The site on Gp69, a protein from Mycolicibacterium, posed a problem of mixed chemistry. It combined charged arginine and aspartate side chains, polar amides, strand backbone available for hydrogen bonding, and a few nonpolar residues. A binder had to cover this surface while compensating for the water stripped from its polar groups.

Target sequence: MSDTRVCIYANEVAGPFTDRTARLTIVGQFSLPNVGSTALTMEYVLGQINNETPAGFVAPTRVALAEVHGGDGQLREGDMVQINHTQFMVTADNFAEWSGE

The starting design was a 94-residue minibinder: DLYLGMEPIGGPDWPGVSDEQLERLAALLERLEREDYASAEDRAWAKARATSNFLNRDTDVYVQQDSQDDGSVLVSLFDDDTDEELATYRIPVQ

All structures and binding effects described here were computed, and experiments would be needed to confirm them. Each variant was made by editing the best binder so far, called the incumbent, and was compared with it.

## Variant 1: Gln64 and Ser67

Two edits came together in the binder's second strand, Gln64 to Met and Ser67 to Val. Gln64 had rested against target Cys7, while Ser67 had touched target Arg23 and hydrogen-bonded to the backbone of target Leu24. Computed binding went down sharply, and the starting design stayed. The variant could not be placed reliably on the target, and neither edit could be blamed alone.

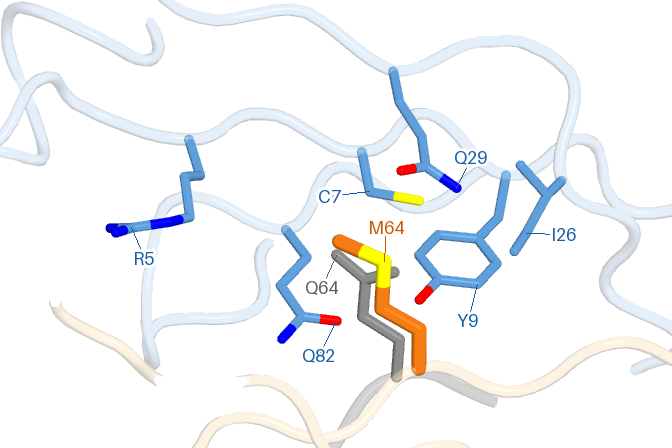
Gln64 to Met, with the old side chain in gray, the new one in orange, and target residues including Cys7 and Ile26 in blue. Here and below, any dashes link polar atoms that lie close in one sampled model; the text follows the consensus of the predictions, so the two can differ.

## Variant 2: Phe78

Phe78 to Met replaced a third-strand ring that lay against target Arg5. The variant was expected to be a much weaker binder and was dropped. No dependable model of the complex emerged, but a flat aromatic face may support an arginine better than a flexible chain can.

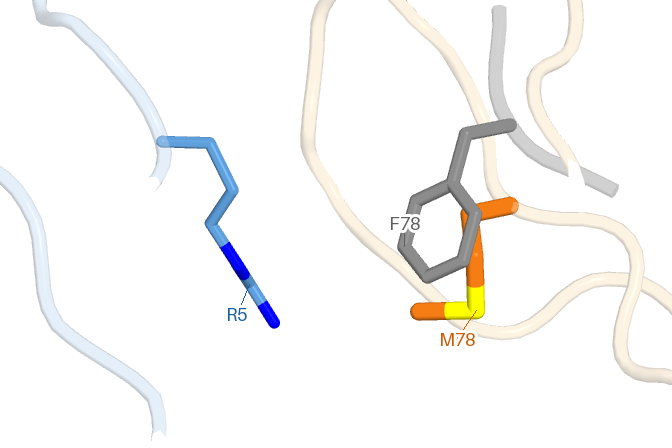
Phe78 to Met beside target Arg5.

## Variant 3: Gln64

Gln64 to Leu changed only the strand residue touching target Cys7. This edit was expected to help, and the variant became the incumbent. Leu64 kept that contact and also reached target Ile26, suggesting that this nonpolar patch suited a hydrocarbon better than an amide. Elsewhere, the binder gained packing against target Arg5, His85 and Trp98 but lost some hydrogen bonds.

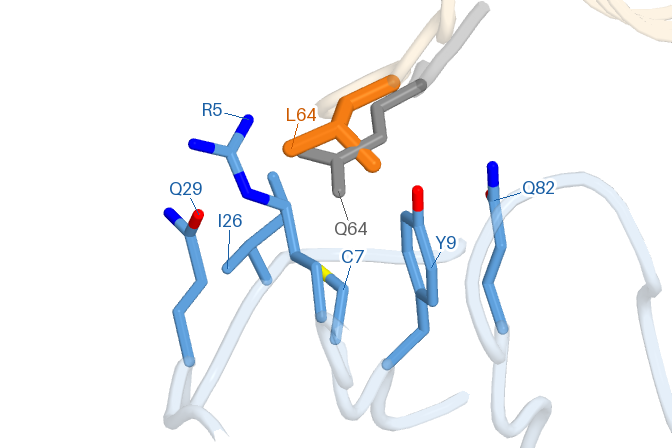
Gln64 to Leu among target residues including Cys7, Tyr9 and Ile26.

## Variant 4: Asn56

In the binder's second helix, Asn56 to Ser shortened a residue that hydrogen-bonded to target His85 through both side chain and backbone. Computed binding fell steeply, so Asn56 stayed. The bound arrangement was too uncertain to interpret, although serine may have been too short to replace the amide.

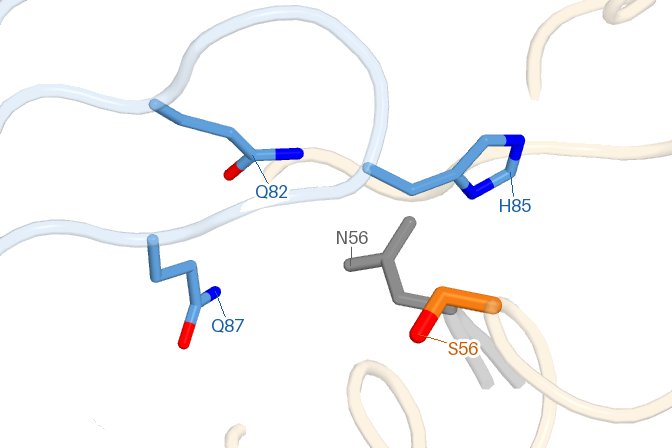
Asn56 to Ser near target Gln82, His85 and Gln87.

## Variant 5: Asp36

The backbone of binder loop residue Asp36 hydrogen-bonded to target Arg20. Changing Asp36 to Leu was expected to hurt, and the edit was not kept. Leu36 made no lasting target contact, and neighbouring Glu35 lost its salt bridge to target Arg20, although binder Glu41 gained one to target Arg23. A nonpolar side chain probably unsettled this acidic loop.

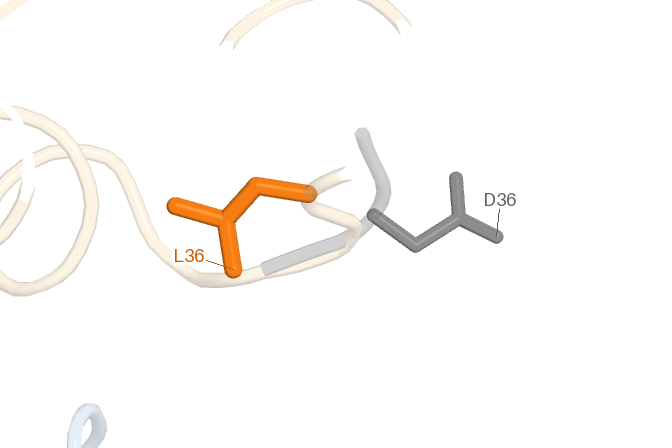
Asp36 to Leu, with the old binder laid onto the new pose and no target residue near enough to draw.

## Variant 6: Trp45

Trp45 to His put a smaller ring in the second helix. The tryptophan had hydrogen-bonded to the backbone of target Thr18 and touched target Arg20, Thr21, Ala22 and Leu24. Computed binding went up greatly, making this the incumbent.

His45 itself simply lay against target Arg23. Binder Arg49, however, gained packing with target Phe17 and hydrogen bonds to the backbones of target Asp19 and Ala22, while giving up its bond to target Gln87. The bulky indole may have kept Arg49 from settling against this target loop, so a residue with many contacts can still be worth replacing.

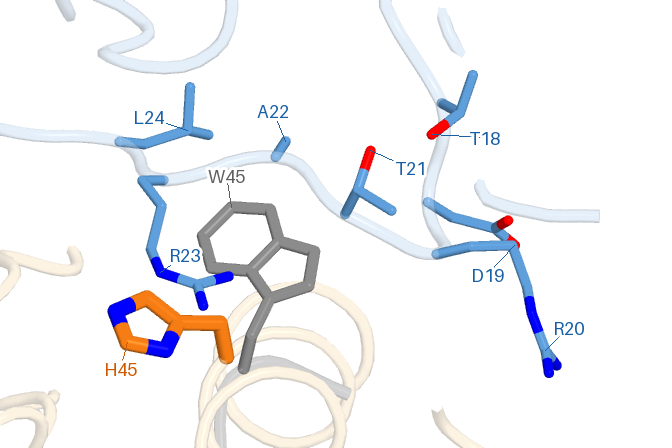
Trp45 to His alongside the target stretch from Thr18 to Leu24.

## Variant 7: Asn56 and Asp60

Asn56 to Asp was paired with Asp60 to Gln. Asn56 had hydrogen-bonded to target Gln82 and His85 and packed against the latter, which binder loop residue Asp60 only grazed. The pair was expected to hurt badly and was discarded. Asp56 still bonded to both partners but lost the packing, and Gln60 had no stable contact. Burying a new charge may have been costly, though the edits were not separated.

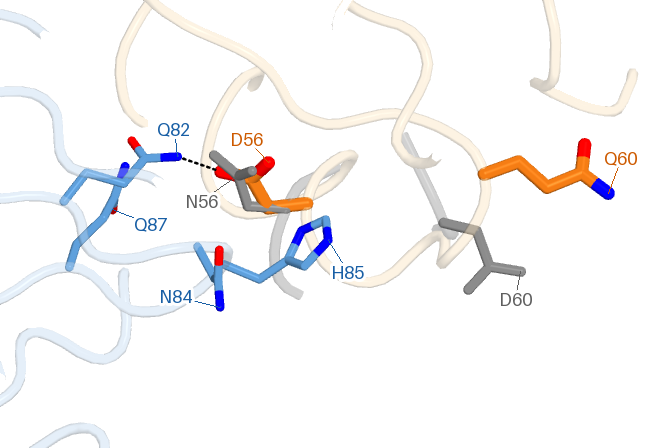
Asn56 to Asp and Asp60 to Gln near target Gln82, Asn84, His85 and Gln87.

## Variant 8: Asp42

Asp42 to Trp removed a second-helix carboxylate that formed a salt bridge with target Arg23. Computed binding hardly moved, and the incumbent stood. Trp42 spread across target Val13, Thr21, Ala22 and Arg23, so the added packing perhaps just offset the lost charge pair.

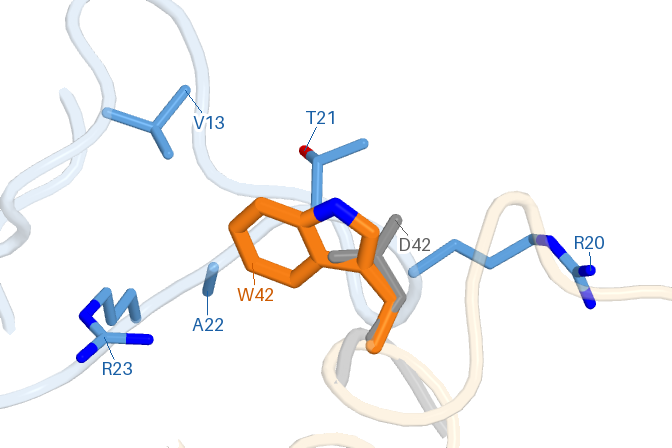
Asp42 to Trp with target residues including Val13, Ala22 and Arg23.

## Variant 9: Ser67

Ser67 to Trp enlarged a strand residue that hydrogen-bonded to the backbone of target Leu24. The result, expected to be a weaker binder, was set aside. Trp67 touched target Glu12 instead, while binder Leu64 lost its packing with target Ile26 and binder Asp66 lost its hydrogen bond there. The large ring probably pushed the two strands apart.

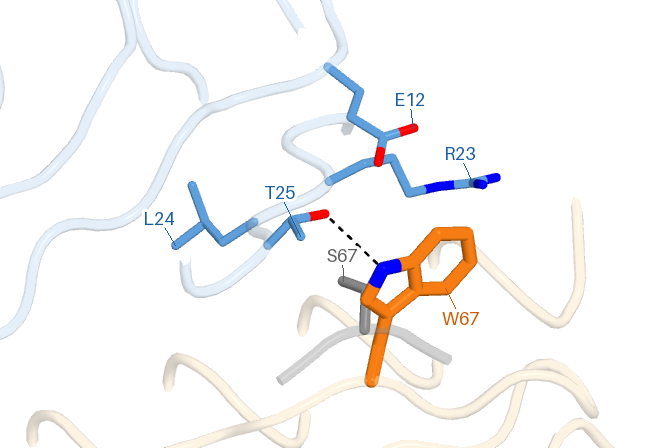
Ser67 to Trp near target Glu12, Arg23, Leu24 and Thr25.

## Variant 10: Asp36

Asp36 to Glu lengthened the loop residue whose backbone bonded to target Arg20. Computed binding was essentially unchanged, and Asp36 was retained. Glu36 made the same backbone bond. Together with the leucine result, this suggested that acidic or polar character mattered more than length.

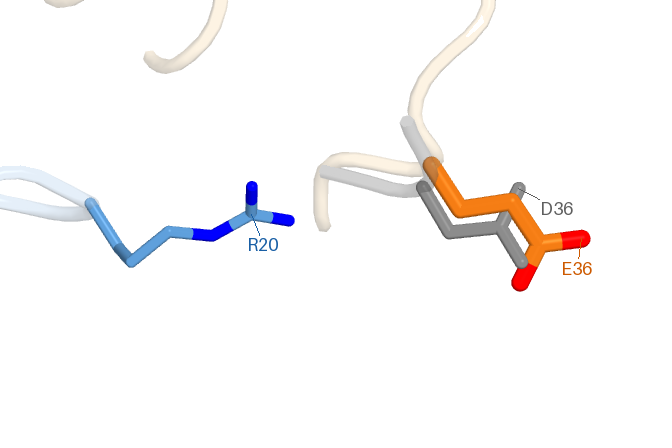
Asp36 to Glu beside target Arg20.

## Variant 11: Asp66

In the binder's second strand, Asp66 lay against target Ile26 and hydrogen-bonded to its backbone. With Asp66 to Thr, computed binding dropped a long way, and the edit was rejected. Thr66 merely brushed that isoleucine, and hydrogen bonds to target Gln82 and Gln87 also disappeared. The carboxylate may have anchored the strand in a way that the shorter, branched threonine could not.

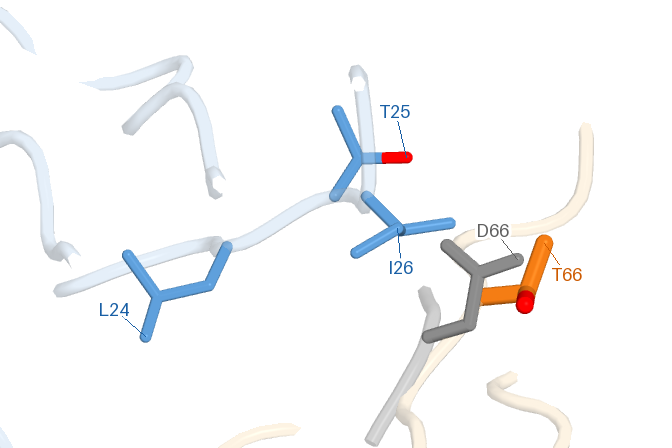
Asp66 to Thr opposite target Leu24, Thr25 and Ile26.

## Variant 12: Tyr62 and Gln65

Tyr62 to Phe and Gln65 to His both altered the second strand. Tyr62 had touched target Arg5, and Gln65 had met target Tyr9 through packing and a backbone hydrogen bond. The variant was expected to be a stronger binder, and both edits were carried forward.

Phe62 added contacts with target Gln82 and Asn84, and His65 preserved those with target Tyr9. Binder Arg49 gained a salt bridge to target Asp19, and hydrogen bonds formed to target Arg23 and His85. Closer seating of the strand was a plausible cause, but neither edit could be credited alone.

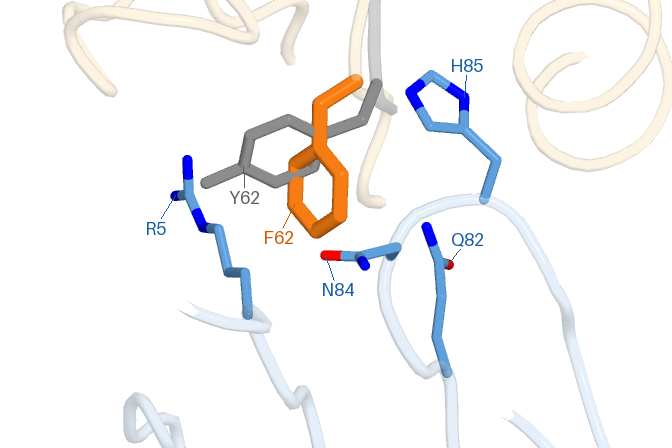
Tyr62 to Phe among target Arg5, Gln82, Asn84 and His85.

## Variant 13: His65

His65 to Tyr enlarged the ring next to target Tyr9. Computed binding went down, so histidine remained. Tyr65 kept the existing contacts and reached target Leu24, which binder Arg49 no longer touched. The two binder side chains may have competed for the same space.

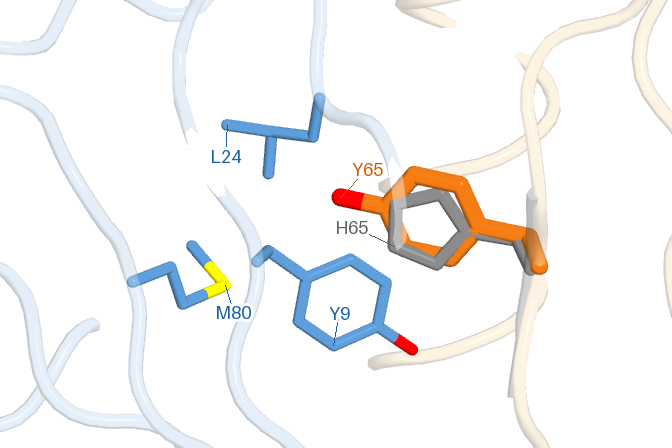
His65 to Tyr with target Tyr9, Leu24 and Met80.

## Variant 14: His65 and Ser67

His65 to Leu came with Ser67 to Gln, changing the residues that met target Tyr9 and the backbone of target Leu24, respectively. This variant was expected to be a far weaker binder and went no further. Leu65 held the contacts that histidine had made, whereas Gln67 lost the hydrogen bond and only skimmed the target. That fitted a preference for serine at position 67, without clearing the leucine.

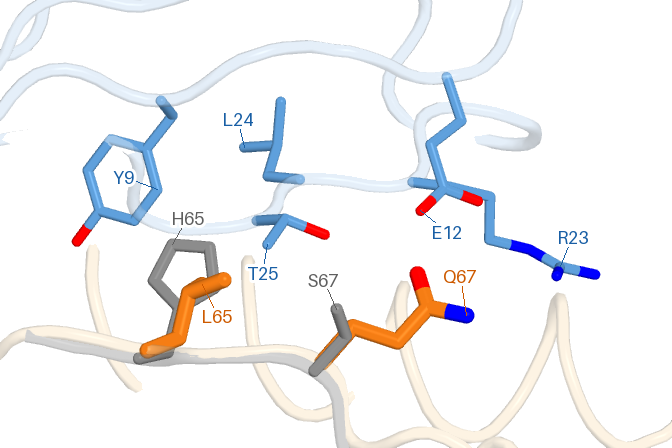
Ser67 to Gln and His65 to Leu near target residues including Tyr9, Glu12 and Leu24.

## Variant 15: Glu41

Glu41 to Asp shortened a second-helix residue in marginal contact with target Arg23. The edit was expected to make little difference and was not adopted. Asp41 formed a salt bridge with that arginine while binder Ser39 lost its hydrogen bond to it, apparently an even exchange.

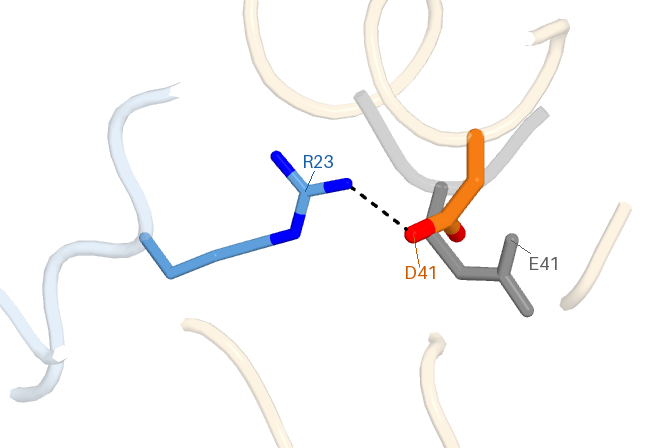
Glu41 to Asp beside target Arg23.

## Variant 16: Glu41 and Phe62

Glu41 to Pro was combined with Phe62 to Tyr. Glu41 had grazed target Arg23, and Phe62 had covered target Arg5, Gln82 and Asn84. Computed binding stayed about level, leaving the incumbent in place. Both new residues kept those contacts, while binder His45 gained bonds to the target backbone and binder Arg49 lost its own. The hydroxyl at position 62 seemed tolerable, unless the edits cancelled each other.

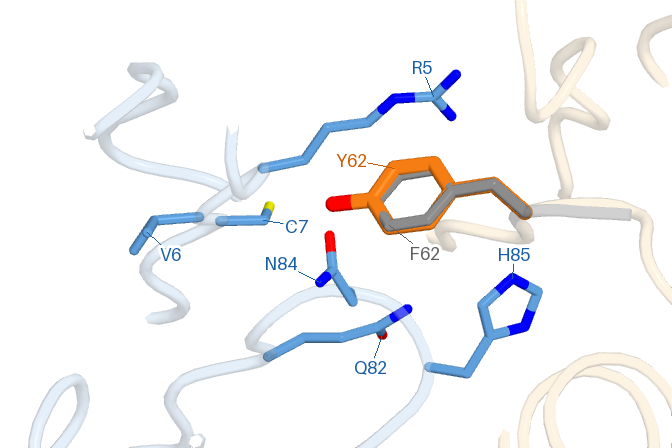
Phe62 to Tyr with target residues including Arg5, Gln82 and Asn84.

## Variant 17: His45

His45 to Glu placed an acid where the ring had leaned on target Arg23. It was expected to hurt, and His45 was kept. Glu45 touched target Ala22 and Arg23 and bonded to the backbone of target Leu24, but formed no salt bridge. Binder Arg49 lost its hold on target Ala22, and binder Ser39 its bond to target Arg23. Disturbing these neighbours probably outweighed the gains.

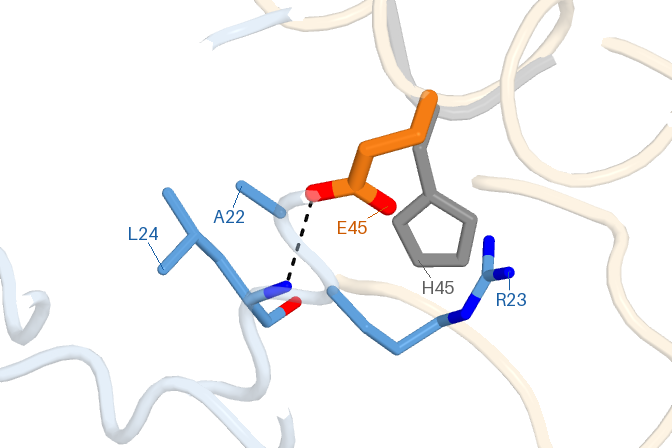
His45 to Glu near target Ala22, Arg23 and Leu24.

## Variant 18: Leu64

Leu64 to Ala trimmed the side chain lying against target Cys7 and Ile26. There was no clear change in computed binding, and leucine stayed. Ala64 scarcely reached the patch, but binder Phe62 picked up a contact with target Cys7, possibly compensating. The earlier gain here may have owed more to removing glutamine than to adding leucine.

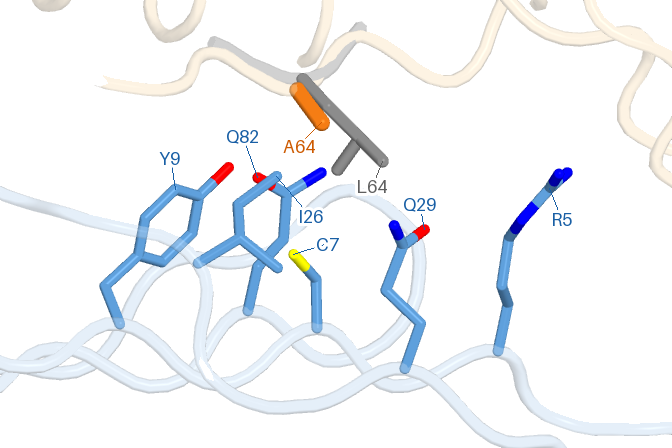
Leu64 to Ala facing target residues including Cys7, Tyr9 and Ile26.

## Variant 19: Leu64 and Asp81

Leu64 to Phe was joined by Asp81 to Asn. Leu64 had contacted target Cys7 and Ile26, and binder loop residue Asp81 had lightly touched target Ser2. Computed binding went down heavily, and neither edit was kept. Phe64 retained both partners and Asn81 had no persistent one, while binder Phe78 parted from target Arg5 and binder Asn53 from target Gly100. Crowding by the ring or loss of the charge could have been responsible.

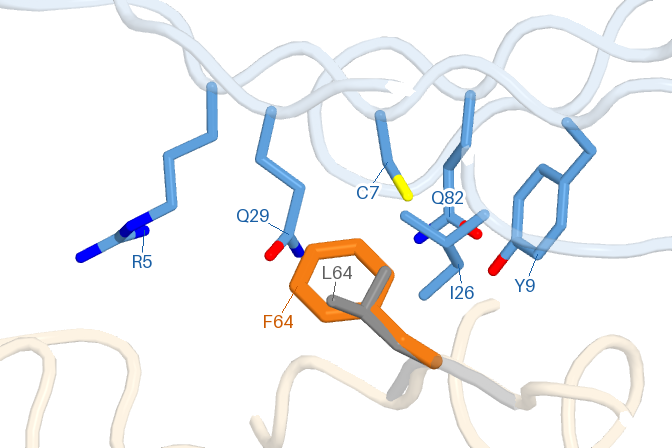
Leu64 to Phe among target residues including Arg5, Cys7 and Ile26.

## The final design and what the predictions favored

The best design was variant 12, which carried Trp45 to His, Tyr62 to Phe, Gln64 to Leu and Gln65 to His. It was expected to be a much stronger binder than the starting design, and its interface was modelled with confidence.

Final sequence: DLYLGMEPIGGPDWPGVSDEQLERLAALLERLEREDYASAEDRAHAKARATSNFLNRDTDVFVLHDSQDDGSVLVSLFDDDTDEELATYRIPVQ

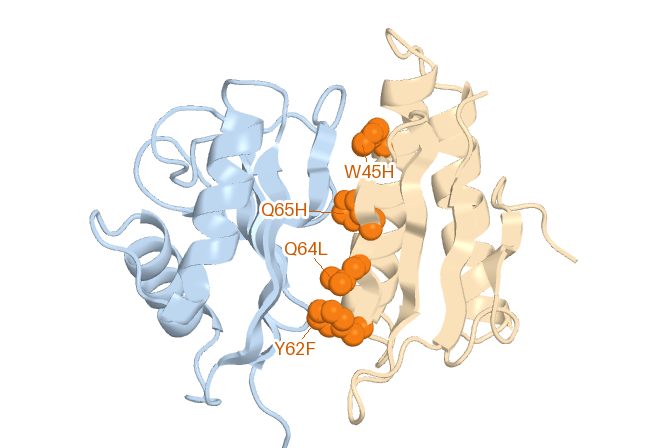
The final complex, with the target in pale blue, the binder in pale orange, and side chains that differ from the start as orange spheres.

Along the binder's second strand, the predictions favored an aromatic ring at 62, a small or medium nonpolar residue at 64 facing target Cys7 and Ile26, and histidine at 65 beside target Tyr9. Binder Asp66 and Ser67 supplied short polar side chains for the target backbone, and binder Phe78 offered a ring to target Arg5.

In the second helix, they favored a compact histidine at 45, with binder Arg49 settled against the target loop around Asp19, and a neutral amide at 56 beside target Gln82 and His85. Either acid served at binder position 36, while 41 and 42 tolerated the changes tried.

The predictions argued against tryptophan at 45 or 67, glutamate at 45, tyrosine at 65 and leucine at 36. The largest computed losses from single edits came from replacing binder Asn56, Asp66 or Phe78, which made these the first residues to preserve.